Changes to a nanobody modelled against replication factor A protein 3

The target was replication factor A protein 3 from Lipomycetaceae, possibly a single domain of it: MNADGICPRVNAQYLKPYTESVVRLIGRVTQVNGDTAILDAAGSVTVHSTRDLVFTEGQIFEITGRVNADLSVKALDGINHGSDGNMDNVNKMVELVQRHKAFYYNI

The starting nanobody, numbered sequentially along its chain, was: QVQLQESGGGLVQPGGSLRLSCAASGSIFIPNLAGWYRQAPGKQRELVAAIKSDGSIKYADSVKGRFTISRDNAKNTVYLQMNSLKPEDTAVYYCTALYLRLLGDYWGQGTQVTVSS

Predicted starting complex, target first:
């Protein structure tokens, strides 16, 4: 989280600067392997459950989690948004906010 | 569709003042973020000042205490009052506005500010 308590909004393209930070990631589940899922968020992101999150293939999850050094995300919380979301719009929003990160996240 | 028009740039002596304006047209929405970046020759564009829809404001350290950002939502206009100008403030100043509702950010054409004897 940044100084304002706002978790940076990321996708696969913006994880590296936020290692060891808590971020907000929205992606569509493409694979479930036990306590681990692969989410598509402008690229593949591995997400590890730290709670009884039940990942369902095809569903869009919003994850609050910590970015590990290997760029996987350890989930602290998650919200299932169903299957009907528009990931292109989500990824565009992430791009726009990250283009203005000097204002949003480094206050 | 959304268009931003800067005005108020020019040549000024060190210690002088300028007031920049940025008028937005083509949208009925309040932007999530509006503000000013600047770019001097050979340098990267840098944030100068910005204001979010919730009223929170950020200034670059180099302008804090000298520059004041404000906005008039009824006129869709953002202002930058620049006082105690220094030669280091010489740059093209770009207005920007981010509309998440429109999935876009928009930029003005830039206005030259030159601080010189």
């Amino acid at each position: 989280m940044n100084a304002d308590g706002i978790c940076p909004r990321v996708n696969a393209q913006y994880l590296k600067p936020y290692t060891e930070s808590v971020v907000r990631l929205i992606g569509r589940v493409t694979q479930v392997n036990g306590d681990t899922a692969i989410l598509d968020a402008a690229g593949s992101v591995t997400v590890h459950s730290t709670r009884d999150l039940v990942f369902t293939e095809g569903q869009i999850f919003e994850i609050t989690g910590r970015v590990n050094a290997d760029l996987s995300v350890k989930a602290l919380d998650g919200i299932n948004h169903g299957s009907d979301g528009n990931m292109d719009n989500v990824n565009k929003m992430v791009e726009l906010v990250q283009r203005h990160k000097a204002f949003y996240y480094n206050i | 569709q959304v268009q931003l028009q800067e005005s108020g740039g020019g040549l000024v002596q060190p210690g002088g003042s300028l007031r920049l304006s940025c008028a937005a047209s083509g949208s009925i929405f309040i932007p999530n973020l509006a503000g000013w970046y600047r770019q001097a020759p050979g340098k990267q564009r840098e944030l100068v000042a910005a204001i979010k829809s919730d009223g929170s404001i950020k200034y670059a350290d180099s302008v804090k205490g000298r520059f004041t950002i404000s906005r008039d939502n009824a006129k869709n206009t953002v202002y930058l009052q620049m006082n105690s100008l220094k030669p280091e403030d010489t740059a093209v100043y770009y207005c920007t506005a981010l509309y998440l509702r429109l999935l876009g950010d928009y930029w003005g054409q830039g206005t030259q500010v030159t601080v010189s004897s």

All structures and outcomes here were computed, and statements about binding describe predicted interface quality that no experiment has checked.

The first mutant changed A to I at position 50, in CDR2, and was far inferior by the score to the starting design, which served as the template. Binder A50 had rested against F103, on a helical stretch of the target. With isoleucine, the complex could not be modelled reliably. Alanine has only a methyl group, so the larger, branched side chain may have crowded the space needed by the target's ring. The change was dropped.

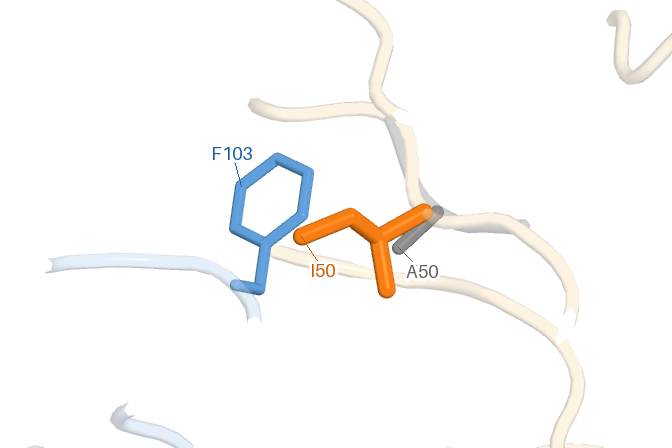
A to I at position 50, laid onto the template's pose near target F103, with the old side chain in gray, the new one in orange and the target in blue. Only one of the repeated predictions is pictured each time, with dashes for its possible hydrogen bonds; a bond that most other predictions lack is treated as absent in the text.

Two changes came together in the next mutant, K to R at position 52 in CDR2 and D to P at position 105 in CDR3, and the pair was expected to hurt binding severely. Binder K52 had touched target F103 and Y104. Binder D105 had lain against target L96, formed a salt bridge with R99 and hydrogen-bonded to H100. No trustworthy binding mode emerged for the mutant. Proline cannot supply either polar interaction and also constrains the backbone, but this mutant could not separate the two changes. Neither was kept.

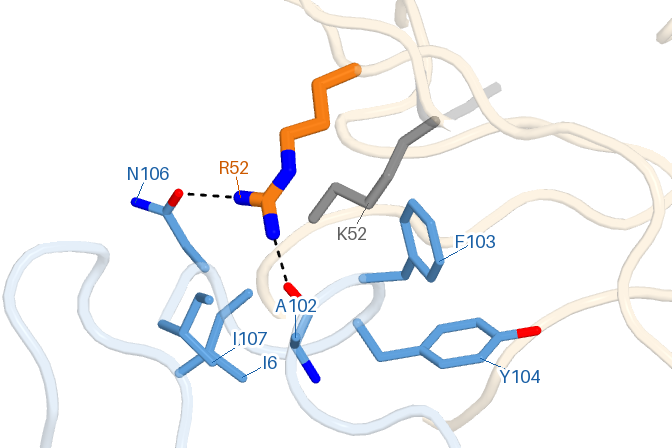
K to R at position 52, with target I6, A102, F103, Y104, N106 and I107.

A single change of D to E at position 105 was also far inferior by the score. Glutamate retained the negative charge that had paired with target R99, yet the nanobody no longer found a convincing position on the target. Charge alone was evidently insufficient. One extra methylene may have carried the carboxylate beyond the point where it could serve both R99 and H100.

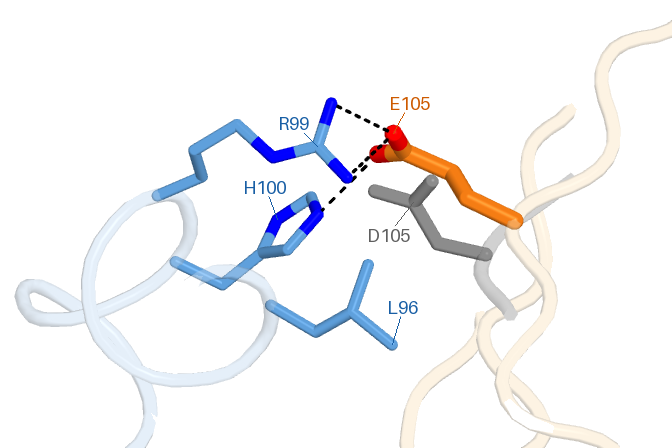
D to E at position 105, with target L96, R99 and H100.

Changing N to D at position 32 in CDR1 together with L to V at position 98 in CDR3 was expected to help. Binder N32 had only grazed target Y104, and D32 made no consistent contact. Binder L98 had lain against target L96 and Y104, whereas V98 met L96 and H100. Elsewhere, binder L103 gained contact with target M93, and binder D105 added packing against H100. The shorter valine may have let CDR3 settle closer to the helix, although neither change was tested alone. This mutant became the template.

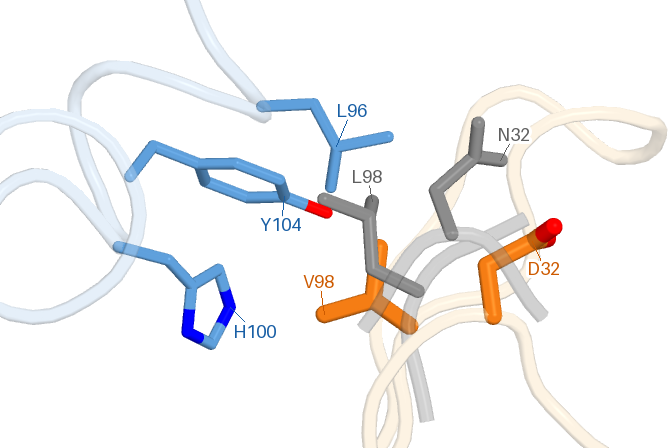
L to V at position 98 and N to D at position 32, with target L96, H100 and Y104.

The mutant with L to I at position 33, in CDR1, was inferior by the score. Leucine had reached target H100, F103 and Y104, but isoleucine reached only the latter two, and binder Y37 in the framework also stopped packing against H100. The two side chains are alike in size and hydrophobicity, which pointed to shape: branching next to the backbone seemed to suit this spot less well. Leucine stayed.

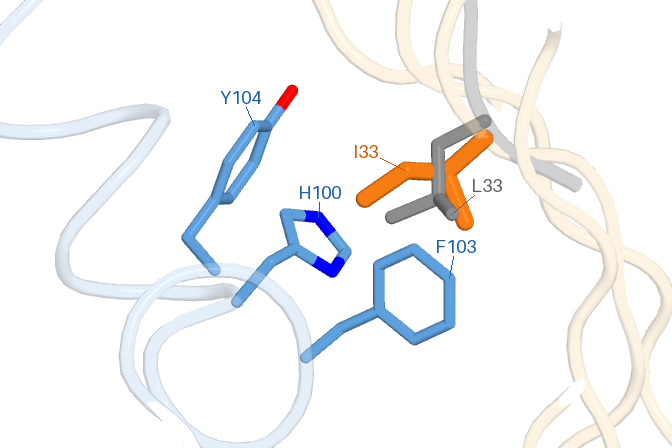
L to I at position 33, with target H100, F103 and Y104.

A change of K to I at position 52 was expected to hurt considerably. The template's lysine lay against target F103, while isoleucine hardly reached it. A long, flexible side chain can lay its aliphatic stem along a ring and leave its charged tip in water. The shorter isoleucine apparently could not reproduce that arrangement, despite being more hydrophobic.

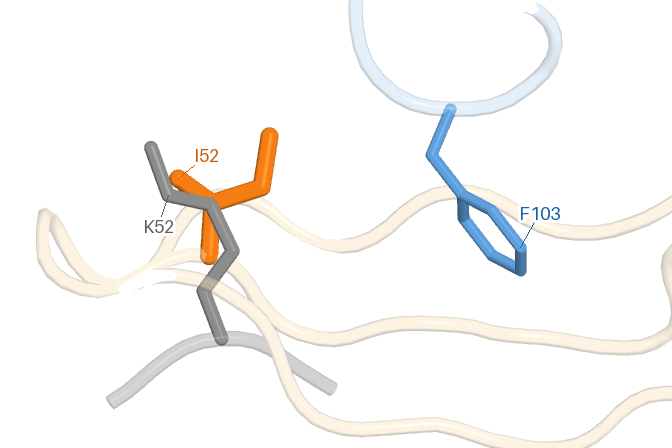
K to I at position 52, with target F103.

Replacing L with N at position 103, in CDR3, gave a mutant inferior by the score. Binder L103 had spanned target N89, K92 and M93, and asparagine retained only K92. Methionine and the stem of lysine offer a largely nonpolar surface, which a small polar amide probably covered poorly. The template was unchanged.

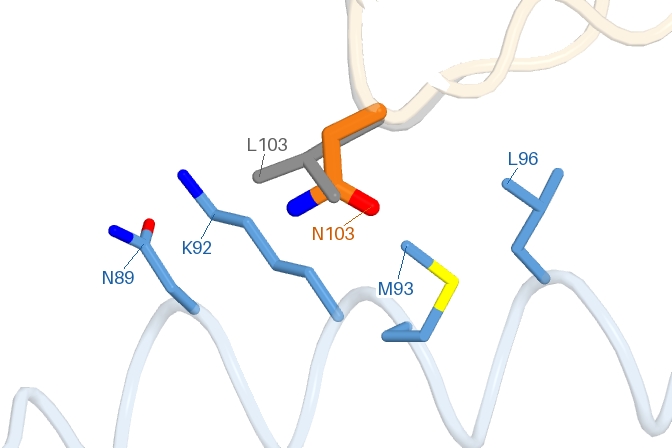
L to N at position 103, with target N89, K92, M93 and L96.

With L changed to W at position 100, also in CDR3, the design was superior by the score. Leucine had touched target M93 and L96. Tryptophan kept both, extended to V97 and Y104, and formed a hydrogen bond with Y104. Its broad indole ring seemed well matched to this hydrophobic face of the helix, covering more of it while offering a ring NH for polar contact. The mutant became the template, now carrying D32, V98 and W100.

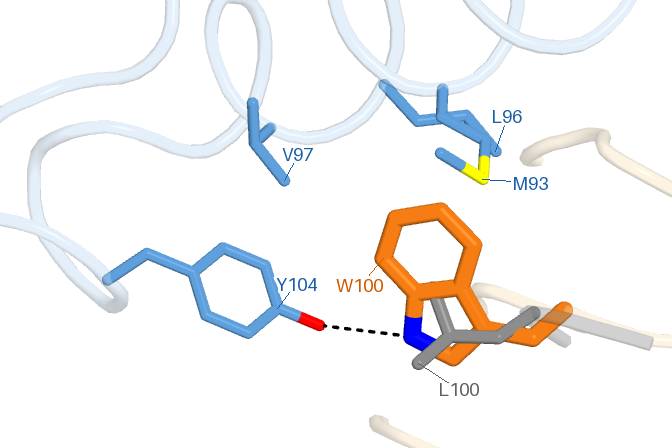
L to W at position 100, with target M93, L96, V97 and Y104.

Changing L to A at position 103 was expected to hurt. In this template the leucine sat against target N89 and K92, whereas alanine only brushed K92 and L96. Binder W100 also lost its packing against target Y104. As with asparagine, the position appeared to need more nonpolar bulk, perhaps partly to steady the rest of the loop. Leucine was retained.

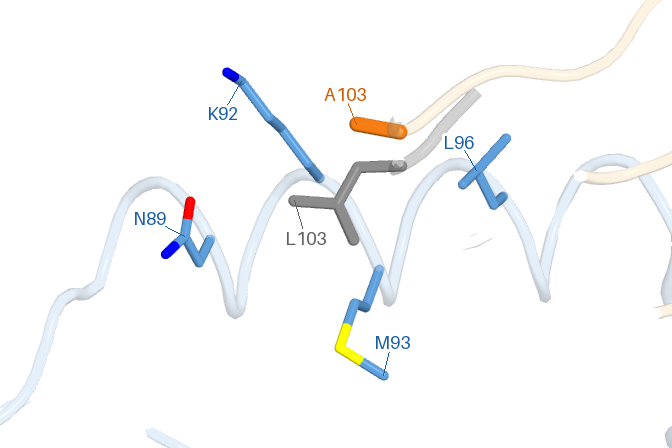
L to A at position 103, with target N89, K92, M93 and L96.

The next mutant, T to L at position 96 at the base of CDR3, proved inferior by the score. Both side chains touched target H100, and the differences lay elsewhere. Binder K52 gained contact with target Y104, but binder Y37 lost its hydrogen bond to H100, binder L47 lost contact with A102, and binder K58 lost its hydrogen bond to N106. The bulkier leucine may have nudged the target away from these partners, and it was not kept.

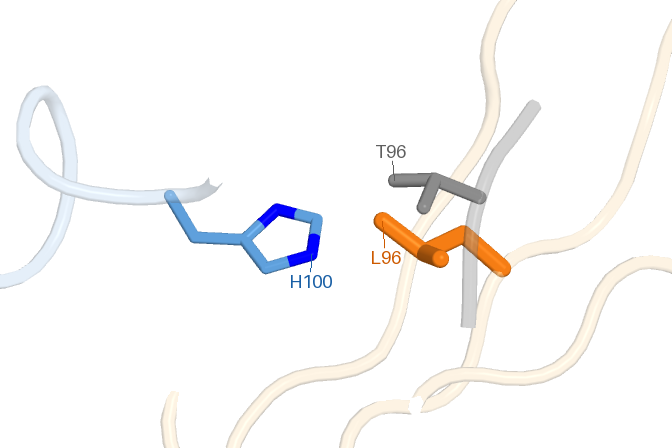
T to L at position 96, with target H100.

Combining K to Y at position 58, in CDR2, with D to E at position 105 was expected to hurt greatly. Binder K58 had touched target F103 and hydrogen-bonded to N106 and the backbone of A102; tyrosine kept only the F103 contact. Binder E105 touched target M93 in place of L96, R99 and H100. The whole nanobody shifted: its Y37 lost the hydrogen bond to H100, and its L47 moved from A102 and F103 to H100. New hydrogen bonds from binder K52 to the backbone of target F103 and Y104 did not compensate. Glutamate had already been damaging alone, so the tyrosine's share remained unknown. Both changes were discarded.

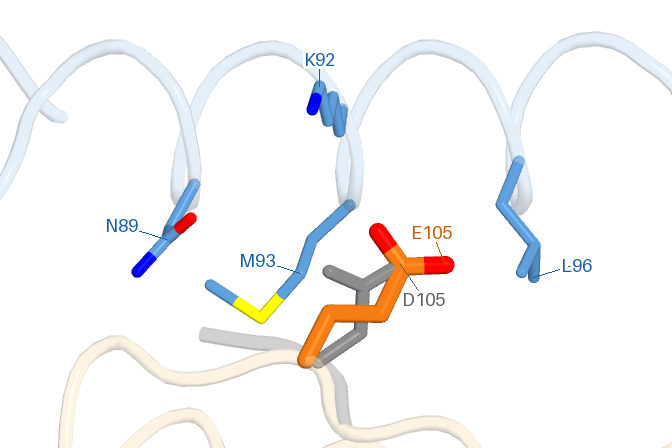
D to E at position 105, with the old binder laid onto the new pose beside target N89, K92, M93 and L96.

A mutant pairing A to V at position 50 with L to M at position 103 was inferior by the score. Valine still touched target F103, and methionine still touched N89 and K92, while binder W100 lost its packing against Y104. Crowding at position 50 would agree with the earlier isoleucine result, but the contacts did not reveal which change was responsible. Neither was carried forward.

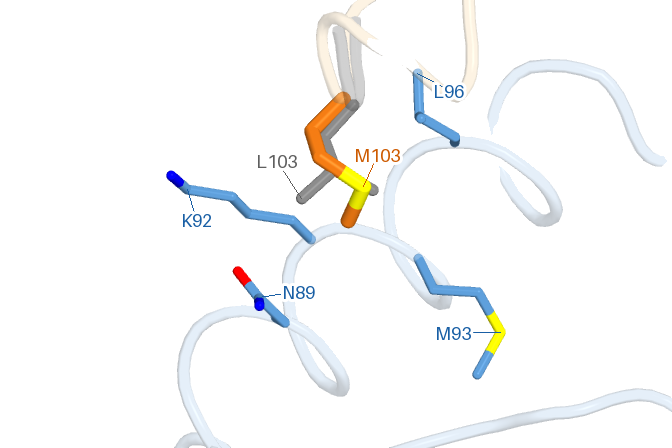
L to M at position 103, with target N89, K92, M93 and L96.

D to E at position 105, made alone on the template containing W100, was expected to hurt badly. The aspartate had touched target L96 and H100, with a salt bridge to R99 and a hydrogen bond to H100. With glutamate there was again no dependable model of the complex. The gains made elsewhere had apparently not relaxed the need for the shorter acid.

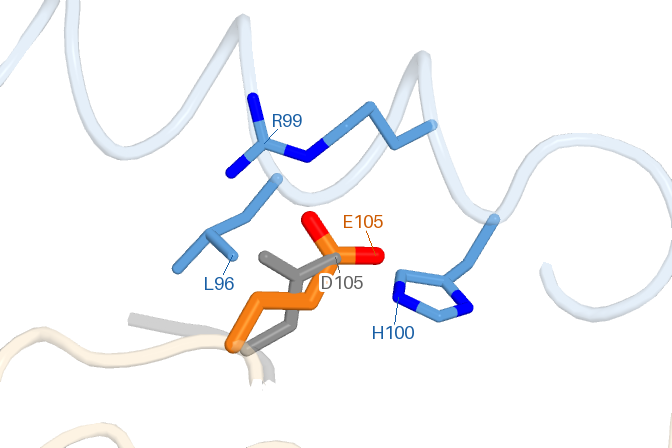
D to E at position 105, laid onto the template's pose near target L96, R99 and H100.

The change of K to S at position 58 left the design inferior by the score. Serine maintained contact with target F103 but lost both hydrogen bonds, to the A102 backbone and to N106 in the loop beyond the helix. Tyrosine had lost the same bonds, suggesting that they depended on the reach of lysine and its terminal amino group. Lysine stayed.

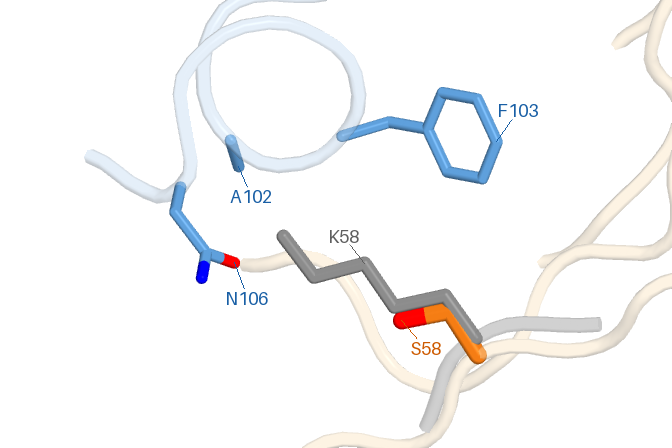
K to S at position 58, with target A102, F103 and N106.

Changing L to S at position 33 was expected to hurt substantially. Leucine had lain against target F103 and Y104. Serine still touched F103 and exchanged the packing on Y104 for a hydrogen bond, while binder L103 lost contact with target K92. The new bond was evidently a poor trade for nonpolar cover of the rings. Taken with the isoleucine result, this suggested that both the bulk and the shape of leucine mattered.

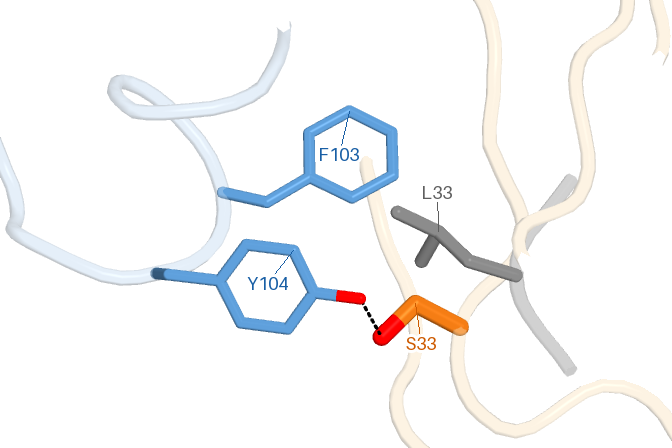
L to S at position 33, with target F103 and Y104.

The mutant with L to F at position 103 was about level with the template by the score. The binder's new phenylalanine kept the contacts with target N89 and K92 and added M93. The site thus seemed to tolerate a larger hydrophobic group without rewarding the extra contact, and the template kept its leucine.

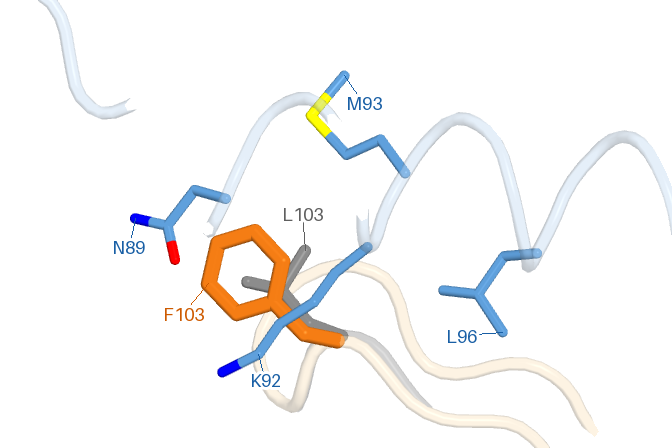
L to F at position 103, with target N89, K92, M93 and L96.

A change of G to V at position 104, in CDR3, was expected to help. Both glycine and valine made only glancing contact with target L96, so the contacts did not explain the gain. Valine restricts backbone motion and might have steadied the loop between binder L103 and D105, but this was conjecture. The mutant became the template.

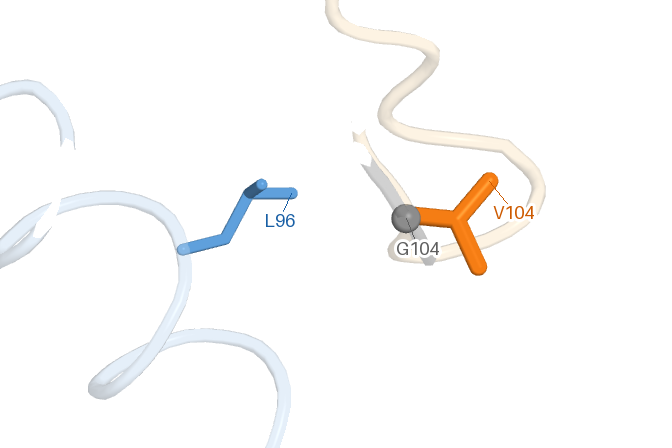
G to V at position 104, with target L96.

K to R at position 52, made alone, was expected neither to help nor to hurt. Arginine lay against target F103 as lysine had, consistent with a preference for a long side chain with a charged tip. This made D to P at position 105 the likelier cause of the earlier double mutant's failure, although the templates differed. Lysine was retained.

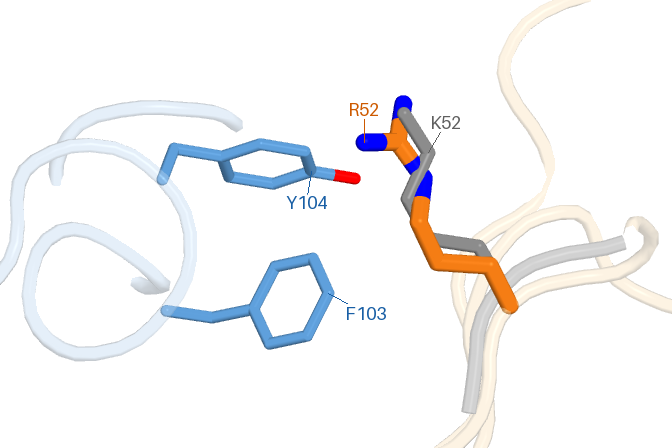
K to R at position 52, with target F103 and Y104.

The best design carried N to D at position 32, L to V at position 98, L to W at position 100 and G to V at position 104. It was far superior by the score to the starting nanobody, although its interface was predicted with only moderate confidence. Its sequence was: QVQLQESGGGLVQPGGSLRLSCAASGSIFIPDLAGWYRQAPGKQRELVAAIKSDGSIKYADSVKGRFTISRDNAKNTVYLQMNSLKPEDTAVYYCTAVYWRLLVDYWGQGTQVTVSS

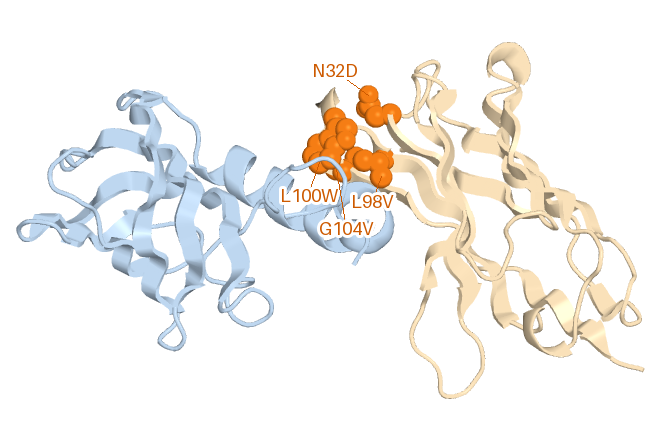
The whole final complex, with the target in pale blue, the binder in pale orange and the side chains that differ from the start as orange spheres.

Overall, the predictions favored a binder that covered the target's helical surface from N89 to Y104 with closely fitted hydrophobic side chains and a few precise polar ones. In CDR3 they favored tryptophan at position 100 over target M93, L96, V97 and Y104, leucine or phenylalanine at 103, and aspartate at 105 for target R99 and H100. Binder Y37, T96, V98 and W107 also surrounded H100. Valine was preferred to glycine at 104 for unclear reasons, while V98 and D32 were supported only as a pair. Around target F103, which also rested on the binder's framework L47, the predictions favored leucine at position 33, alanine at 50, lysine or arginine at 52, and lysine at 58 for its hydrogen bonds to target A102 and N106. They argued against added bulk at binder positions 50 and 96, shorter side chains at 52 and 58, small or polar residues at 33 and 103, and even the seemingly conservative changes of L to I at position 33 and D to E at position 105.